# Reshaping a nanobody against a DUF3791 domain-containing protein

A tryptophan projecting from a helix was the landmark of this site on a bacterial DUF3791 domain-containing protein. Nearby lay a phenylalanine, a tyrosine and several acidic residues.

Target sequence: MSNDNIIKDIILWQRIGCIAVRLSERLNVSPEEAFDIFYESDTCQRFHNPDTGLYLYGDLYIVDEVIRELQDKQG

Starting nanobody (VHH): QLQLVESGGGLVQAGGSLRLSCTASGSAPLMGWFRQGPGKEREFVASITSGGGITYYVDSVKGRFTISRDNAKNTLYLQMNSLKSEDTAVYYCAARSFVNGEPELHWGKGTRVTVSS

Modelled complex:
């Protein structure tokens, strides 16, 4: 059993909740809408992929990555 | 209060298949399966969003397990193929929701899967 399994289990789902709330504050939308934005993002795919290492970064870093991605897609 | 009821667990020989079901009393933006094997902590297995387009799996089940949902029936499924003894666990249905802006995590009571050699 690896530390990755422990990190991905309950803590991961708690982090997803916190990430959605923080993103909602930054975007001025509901947490439900921010959750949808997060899960549809490439950032979320990288967050769930252990090979990227992105899950090791704090929640606000993840929120910043989502916002950066959204700004890039507006072009 | 969101309620989750699992079914479909049982005894199966290694290499076999089972399909688990979880009926929910309402919808949630994220649903999934966790499992707890003997003497182990509860671990993530798979998740799916309400739209059904986004799934994630723990590496040990990729290619063998398929998560799906039927939103009309508020039912979540886990198709488990090529079962191994390591898959022996109590499987829990879980849902992540938001109530009054606060994240909530809901659990079923579990259904037992035993994989024999």
């Amino acid at each position: 059993m690896s530390n990755d399994n422990i990190i991905k289990d309950i803590i991961l789902w708690q982090r997803i909740g916190c990430i959605a709330v923080r993103l909602s504050e930054r975007l001025n939308v509901s947490p439900e809408e921010a959750f949808d934005i997060f899960y549809e993002s490439d950032t979320c795919q990288r967050f769930h992929n252990p090979d990227t290492g992105l899950y090791l970064y704090g929640d606000l870093y993840i929120v910043d990555e989502v916002i950066r991605e959204l700004q890039d897609k507006q072009g | 209060q969101l309620q989750l009821v699992e079914s479909g667990g049982g005894l199966v020989q290694a290499g076999g298949s089972l399909r688990l079901s979880c009926t929910a009393s309402g919808s949630a933006p994220l649903m999934g399966w966790f499992r707890q094997g003997p003497g182990k902590e509860r671990e993530f297995v798979a998740s799916i969003t309400s739209g059904g387009g986004i799934t994630y799996y723990v590496d040990s089940v990729k290619g063998r397990f398929t998560i799906s949902r039927d939103n009309a029936k508020n039912t979540l499924y886990l198709q488990m193929n090529s079962l191994k003894s390591e898959d022996t666990a109590v499987y829990y249905c879980a849902a992540r929701s938001f109530v009054n802006g606060e994240p909530e995590l809901h659990w079923g009571k579990g259904t037992r899967v035993t994989v024999s050699s």

Every structure and binding outcome here was computed, not measured. Numbering runs sequentially along each chain and follows no antibody scheme. Each step applied one or more swaps to the incumbent, the best design up to that point.

## Step 1: G101V

The predicted effect of G101V on binding was negative. In the binder's CDR3 loop, Gly101 had grazed target Val21 and Pro31, whereas valine found no lasting partner. Glycine's backbone freedom may have suited this loop.

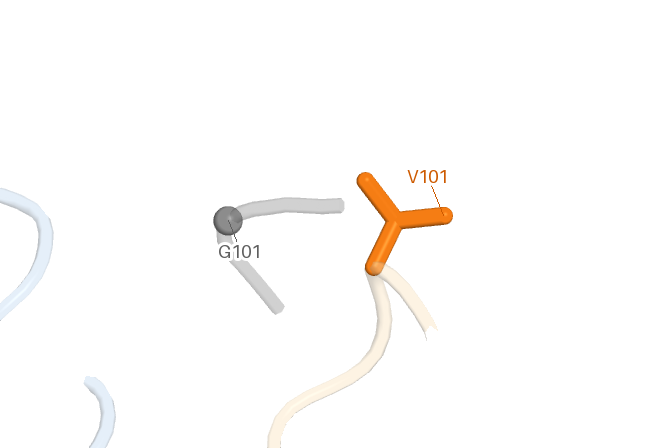
G101V, with the old binder overlaid on the new pose, the old side chain gray, the new one orange and no target residue (blue elsewhere) near enough to draw. Each close-up shows one of several predicted models, with close polar atoms joined by dashes; the discussion ignores those that don't recur across predictions.

## Step 2: P29L/I54R/R96D

Relative to the incumbent, P29L/I54R/R96D gave a poorer predicted binder. Leu29 added contact with target Glu32, and Arg54 hydrogen-bonded to the backbone of target Tyr39. Binder position 96 shifted its hydrogen bond from the backbone of target Trp13 to that of Gly17, while binder Tyr56 lost its bond to target Gln45. No single swap could be blamed.

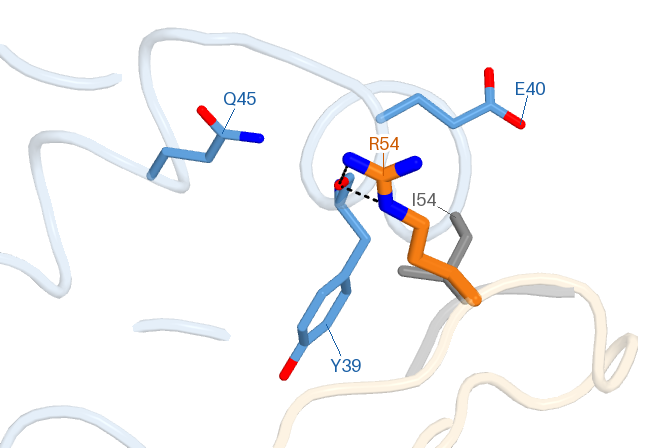
I54R in overlay, with target Tyr39, Glu40 and Gln45.

## Step 3: P29F/I54W/G101Y

P29F/I54W/G101Y was computed to be strongly unfavorable for binding. The nanobody could no longer be placed reliably on the target, perhaps because an added aromatic ring in each CDR was too much bulk.

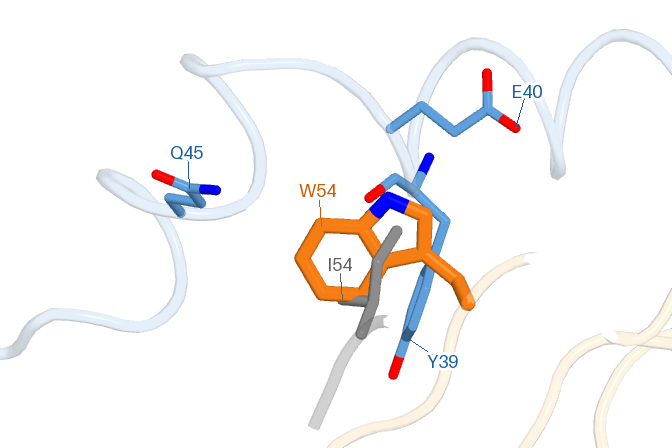
I54W beside target Tyr39, Glu40 and Gln45.

## Step 4: G52R

G52R had a positive effect on predicted binding and was carried forward. Gly52, in CDR2, had lacked a stable contact. Arginine formed salt bridges with target Glu33, Asp36 and Glu40, and its backbone hydrogen-bonded to Asp36, as did binder Thr49. A long cationic side chain apparently complemented this acidic helix face, outweighing hydrogen bonds lost elsewhere.

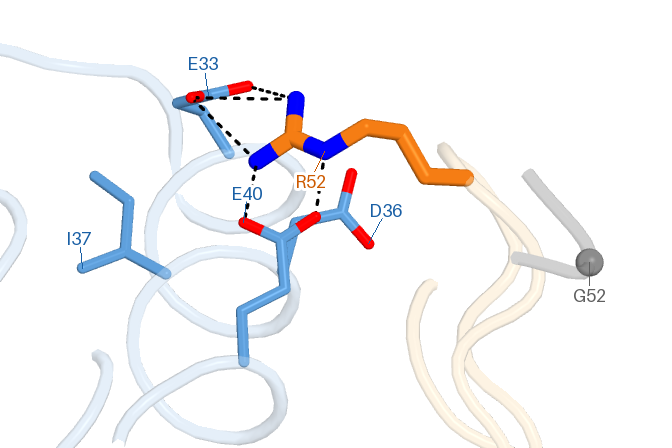
G52R in overlay, with target Glu33, Asp36 and Glu40.

## Step 5: G32V/R52E/F98V

G32V/R52E/F98V made the nanobody a far poorer predicted binder, and no trustworthy complex emerged. Glutamate at binder position 52 would plausibly repel the target's acids. However, the step also enlarged Gly32 beside target Trp13 and removed the Phe98 ring from target Val21, Pro31 and Phe35, so the cause remained open.

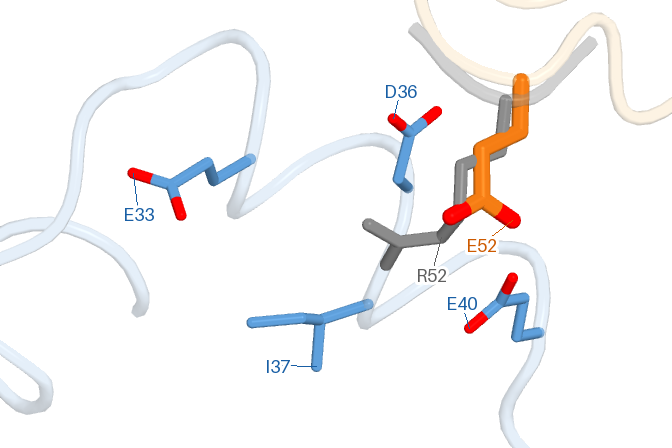
R52E beside target Glu33, Asp36 and Glu40.

## Step 6: M31F

M31F was unfavorable for modelled binding. Both side chains at this CDR1 position only brushed target Trp13, so the ring added no packing. Small contact shifts elsewhere did not clearly explain the loss.

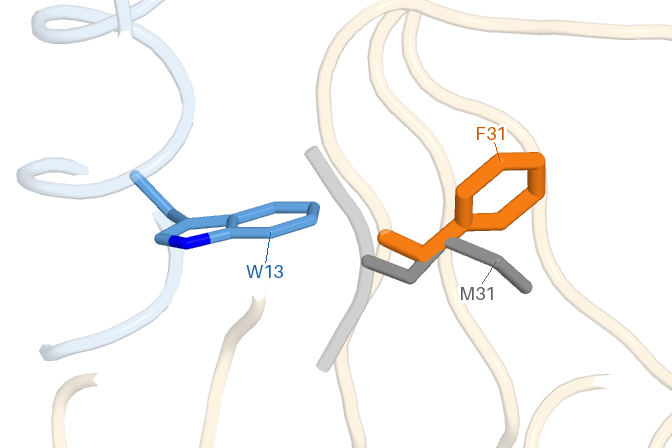
M31F beside target Trp13.

## Step 7: P103F

The computed effect of P103F on binding was negative. Pro103, in CDR3, had rested against target Gly17, Cys18 and Val21. Phenylalanine gave up Cys18 and reached target Phe35, which binder Phe98 then ceased to touch. The two binder rings may have competed for space.

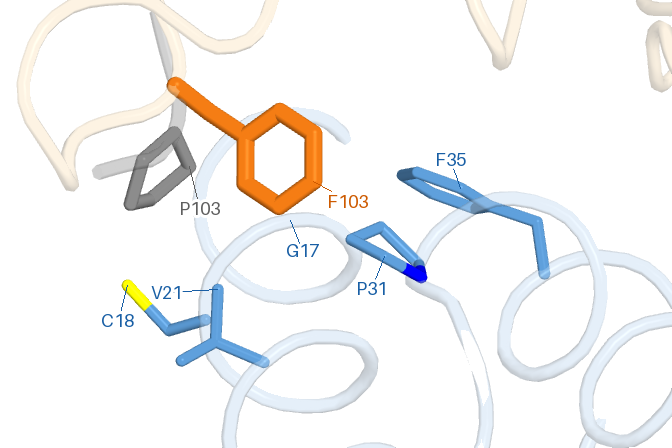
P103F with target Gly17, Cys18, Val21 and Phe35.

## Step 8: L105S

Compared with the incumbent, L105S produced a better predicted binder, and it was kept alongside G52R. Leu105, late in CDR3, had lain against target Trp13 and Gln14, while serine only skimmed Trp13. Binder Arg96 regained its hydrogen bond to the Trp13 backbone, and framework Glu41 packed against target Lys8. The smaller side chain probably let the surrounding interface settle.

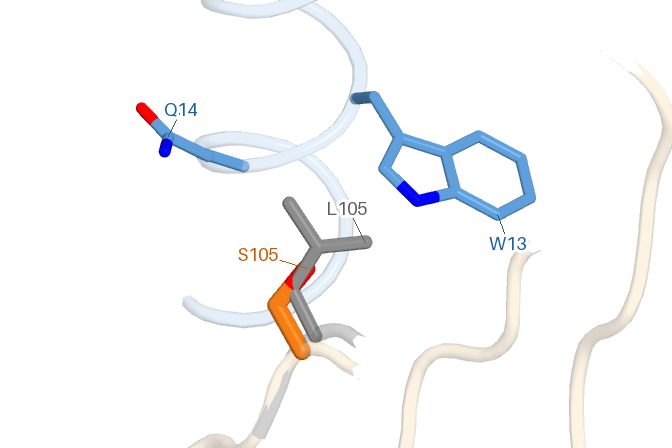
L105S beside target Trp13 and Gln14.

## Step 9: L30K/R96F/G101A

L30K/R96F/G101A was predicted to be highly unfavorable for binding and left the binding mode uncertain. Leu30, in CDR1, had nestled among target Trp13, Phe35 and Tyr39, where burying a lysine could be costly. Losing Arg96's hydrogen bonds or Gly101's flexibility may also have hurt the binder.

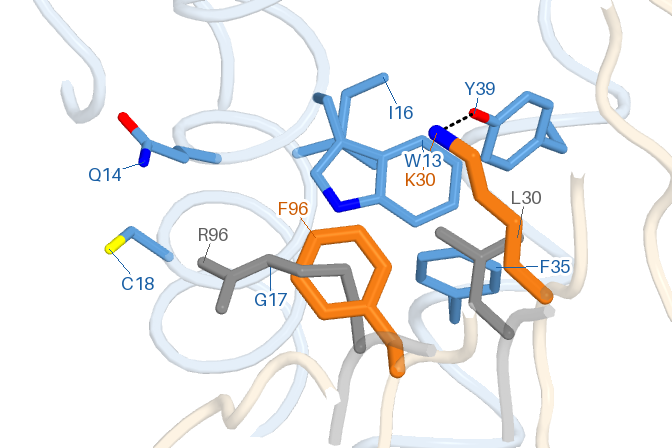
R96F and L30K with target Trp13, Gln14, Phe35 and Tyr39.

## Step 10: T49S/R52G/R96L

T49S/R52G/R96L had a negative effect on modelled binding. Ser49 retained only target Tyr39, and Gly52 surrendered the salt bridges. Leu96 lay against target Trp13, Ile16 and Gly17 but lacked arginine's hydrogen bonds. Together, the swaps traded polar contacts for packing, apparently at a net cost.

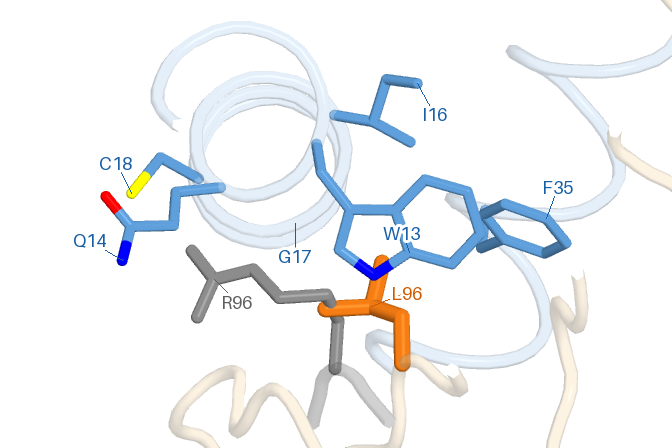
R96L with target Trp13, Gln14, Ile16 and Gly17.

## Step 11: R52G

R52G alone gave a far poorer predicted binder than the incumbent. The links to target Glu33, Asp36 and Glu40 vanished, supporting the reading of step 4. The drop was larger than in step 10, suggesting that the accompanying swaps had cushioned it there.

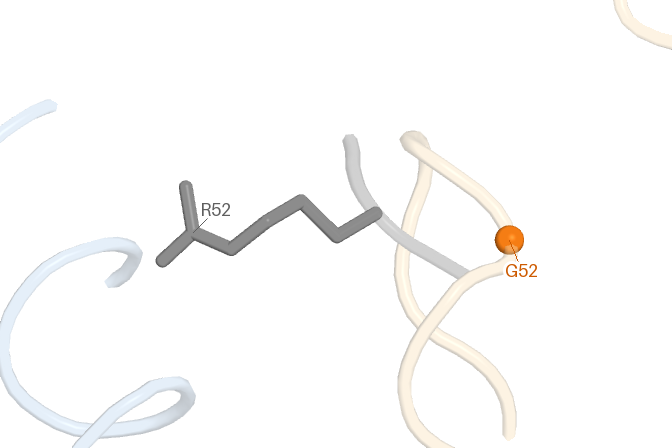
R52G in overlay, with no target residue near enough to draw.

## Step 12: G101P

G101P was unfavorable for computed binding. Proline, like glycine, scarcely reached target Val21, but binder Phe98 lost contact with target Ser24. As with valine, restricting the backbone may have disturbed CDR3.

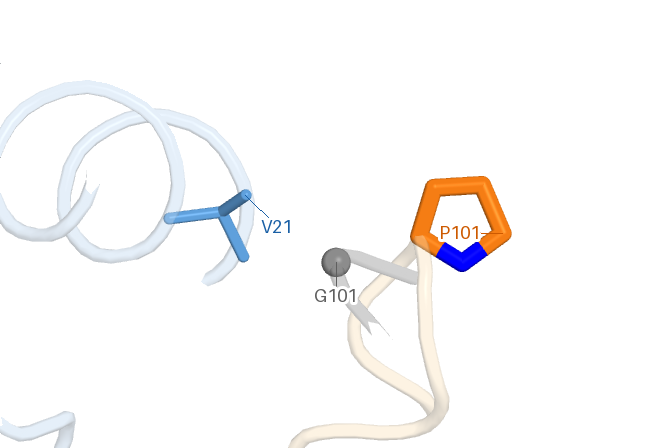
G101P beside target Val21.

## Step 13: L30F/I54F/P103M

The predicted effect of L30F/I54F/P103M on binding was strongly negative. Phe30 added target Ile16, Phe54 added target Asp36, and Met103 exchanged target Cys18 for Phe35. Meanwhile, binder Pro29, Glu41 and Ser47 each lost packing. The bulkier residues may collectively have pushed the binder out of register.

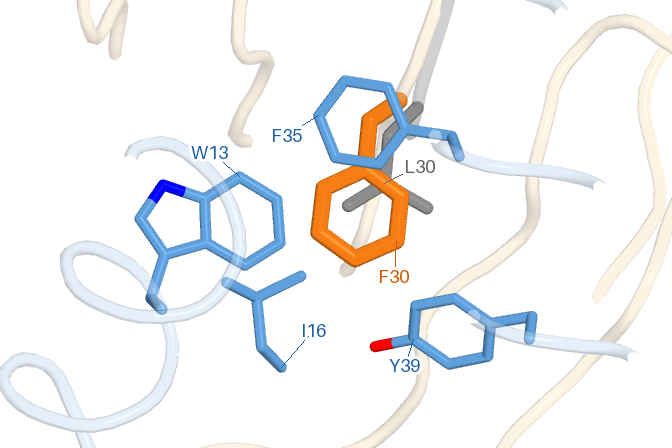
L30F with target Trp13, Ile16, Phe35 and Tyr39.

## Step 14: A94R

With A94R, the nanobody was expected to bind far more poorly than the incumbent. Both residues, at the base of CDR3, touched target Trp13. With arginine, however, framework Phe34 lost its packing against target Asp9 and Phe44 its hydrogen bond to the same residue, suggesting too little room for a long side chain.

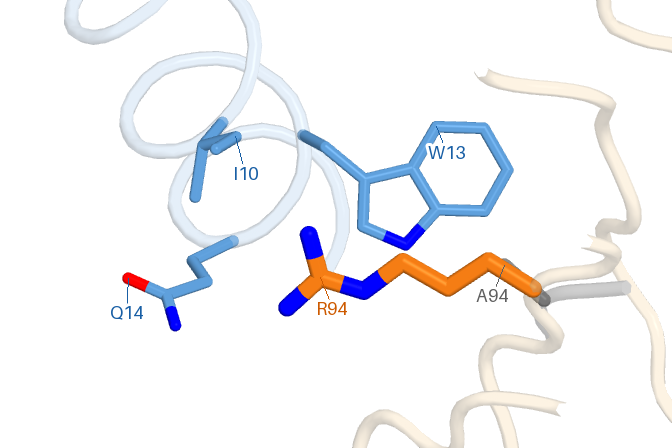
A94R beside target Ile10, Trp13 and Gln14.

## Step 15: G51R

G51R was very unfavorable for predicted binding. The backbone of Gly51, in CDR2, had hydrogen-bonded to target Glu32. Arginine formed a salt bridge with target Asp36 instead, and binder Ser50 also lost its bond to Glu32. Extra charge pairing seemingly could not repay the disrupted hydrogen bonds.

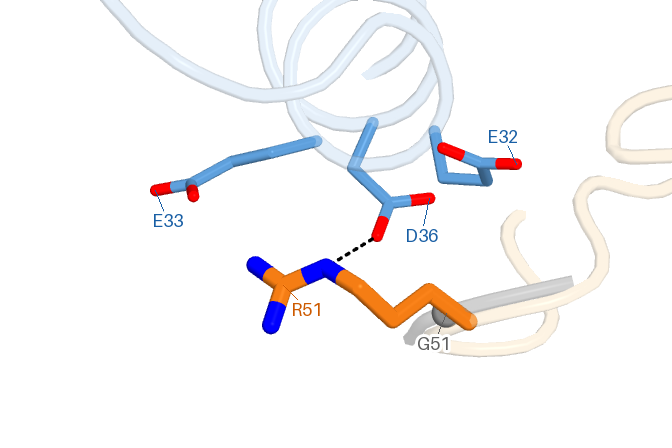
G51R beside target Glu32, Glu33 and Asp36.

## Step 16: T49S

On its own, T49S had a negative effect on computed binding. Serine kept contact with target Phe35 and Tyr39 but lost both packing and a hydrogen bond with target Asp36. Threonine's methyl group may have held its hydroxyl in position.

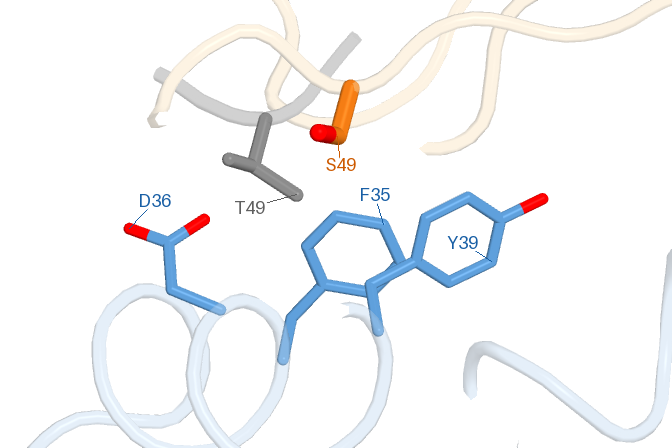
T49S beside target Phe35, Asp36 and Tyr39.

## Step 17: Y56L/A94W/G101M

Against the incumbent, Y56L/A94W/G101M yielded a much poorer predicted binder. Leu56 still met target Tyr39 and His48, Trp94 met target Trp13, and Met101 leaned on target Val21. Yet framework contacts with target Lys8 and Asp9 were lost. This echoed step 14 and hinted at crowding by Trp94, although that swap was not isolated.

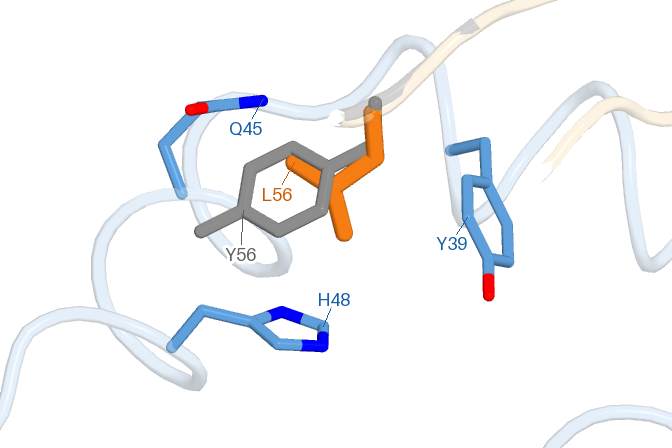
Y56L beside target Tyr39, Gln45 and His48.

## Step 18: S105W

S105W was modelled as strongly unfavorable for binding. Tryptophan restored packing against target Trp13 and Gln14, but binder Phe34 and Phe44 lost interactions with target Asp9. Serine thus outranked leucine and tryptophan, consistent with bulk here obstructing the wider fit.

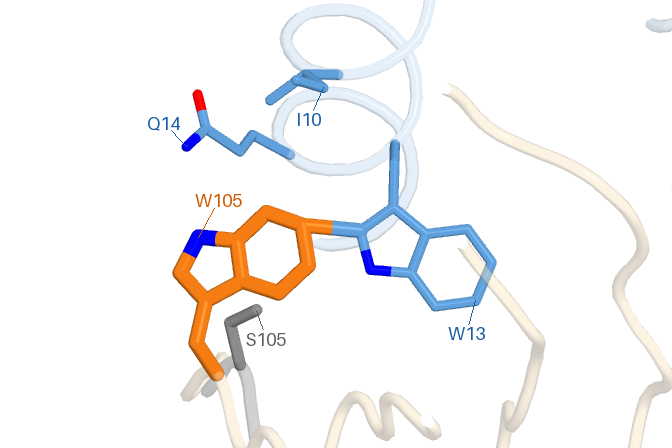
S105W beside target Ile10, Trp13 and Gln14.

## Step 19: P29L/R96I/P103V

The predicted effect of P29L/R96I/P103V on binding was positive, and all three swaps were kept. Leu29 reached target Glu32 as well as Pro31 and Phe35. Ile96 touched only target Trp13, giving up arginine's hydrogen bonds. Val103 preserved proline's packing and added a backbone hydrogen bond to target Gln14, possibly through the amide hydrogen that proline lacks. The credit belonged to the combination.

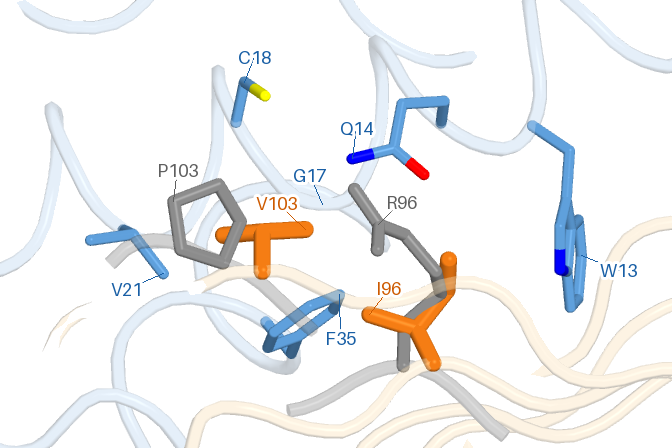
R96I and P103V with target Trp13, Gln14, Gly17, Cys18 and Val21.

## The design with P29L/G52R/R96I/P103V/L105S

The best design overall carried these five swaps and was predicted to bind far better than the starting nanobody, with a confidently modelled interface.

Final sequence: QLQLVESGGGLVQAGGSLRLSCTASGSALLMGWFRQGPGKEREFVASITSGRGITYYVDSVKGRFTISRDNAKNTLYLQMNSLKSEDTAVYYCAAISFVNGEVESHWGKGTRVTVSS

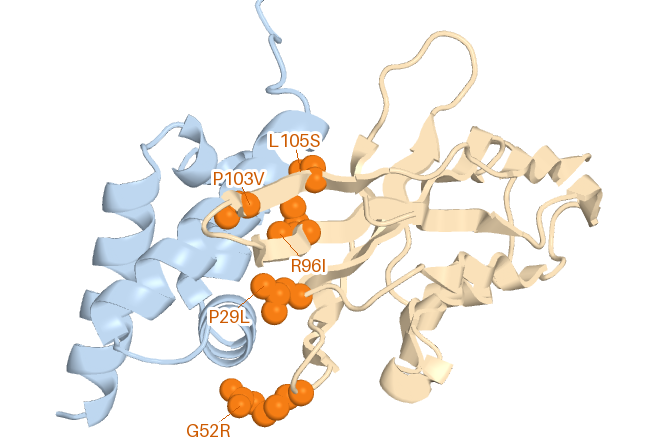
The final complex, with the target pale blue, the binder pale orange and side chains that differ from the start as orange spheres.

## What the target wanted

The predictions most clearly favored arginine at binder position 52, facing target Glu33, Asp36 and Glu40, supported by the binder's Thr49 and Gly51. Target Trp13 was surrounded by nonpolar binder residues, including Leu30, Phe34, Ile96 and Trp107, with small side chains preferred at positions 94 and 105. At binder position 103, compact proline or valine fitted against target Gly17, Cys18 and Val21. The binder's Leu29, Ile96 and Val103 were supported only as a set.

The predictions disfavored replacing binder Gly101, adding a second arginine at 51, placing phenylalanine at 31 or 103, and crowding the target's tryptophan from 94 or 105. They favored a binder that met the acidic helix with one well-placed positive charge and enclosed the tryptophan while leaving it room.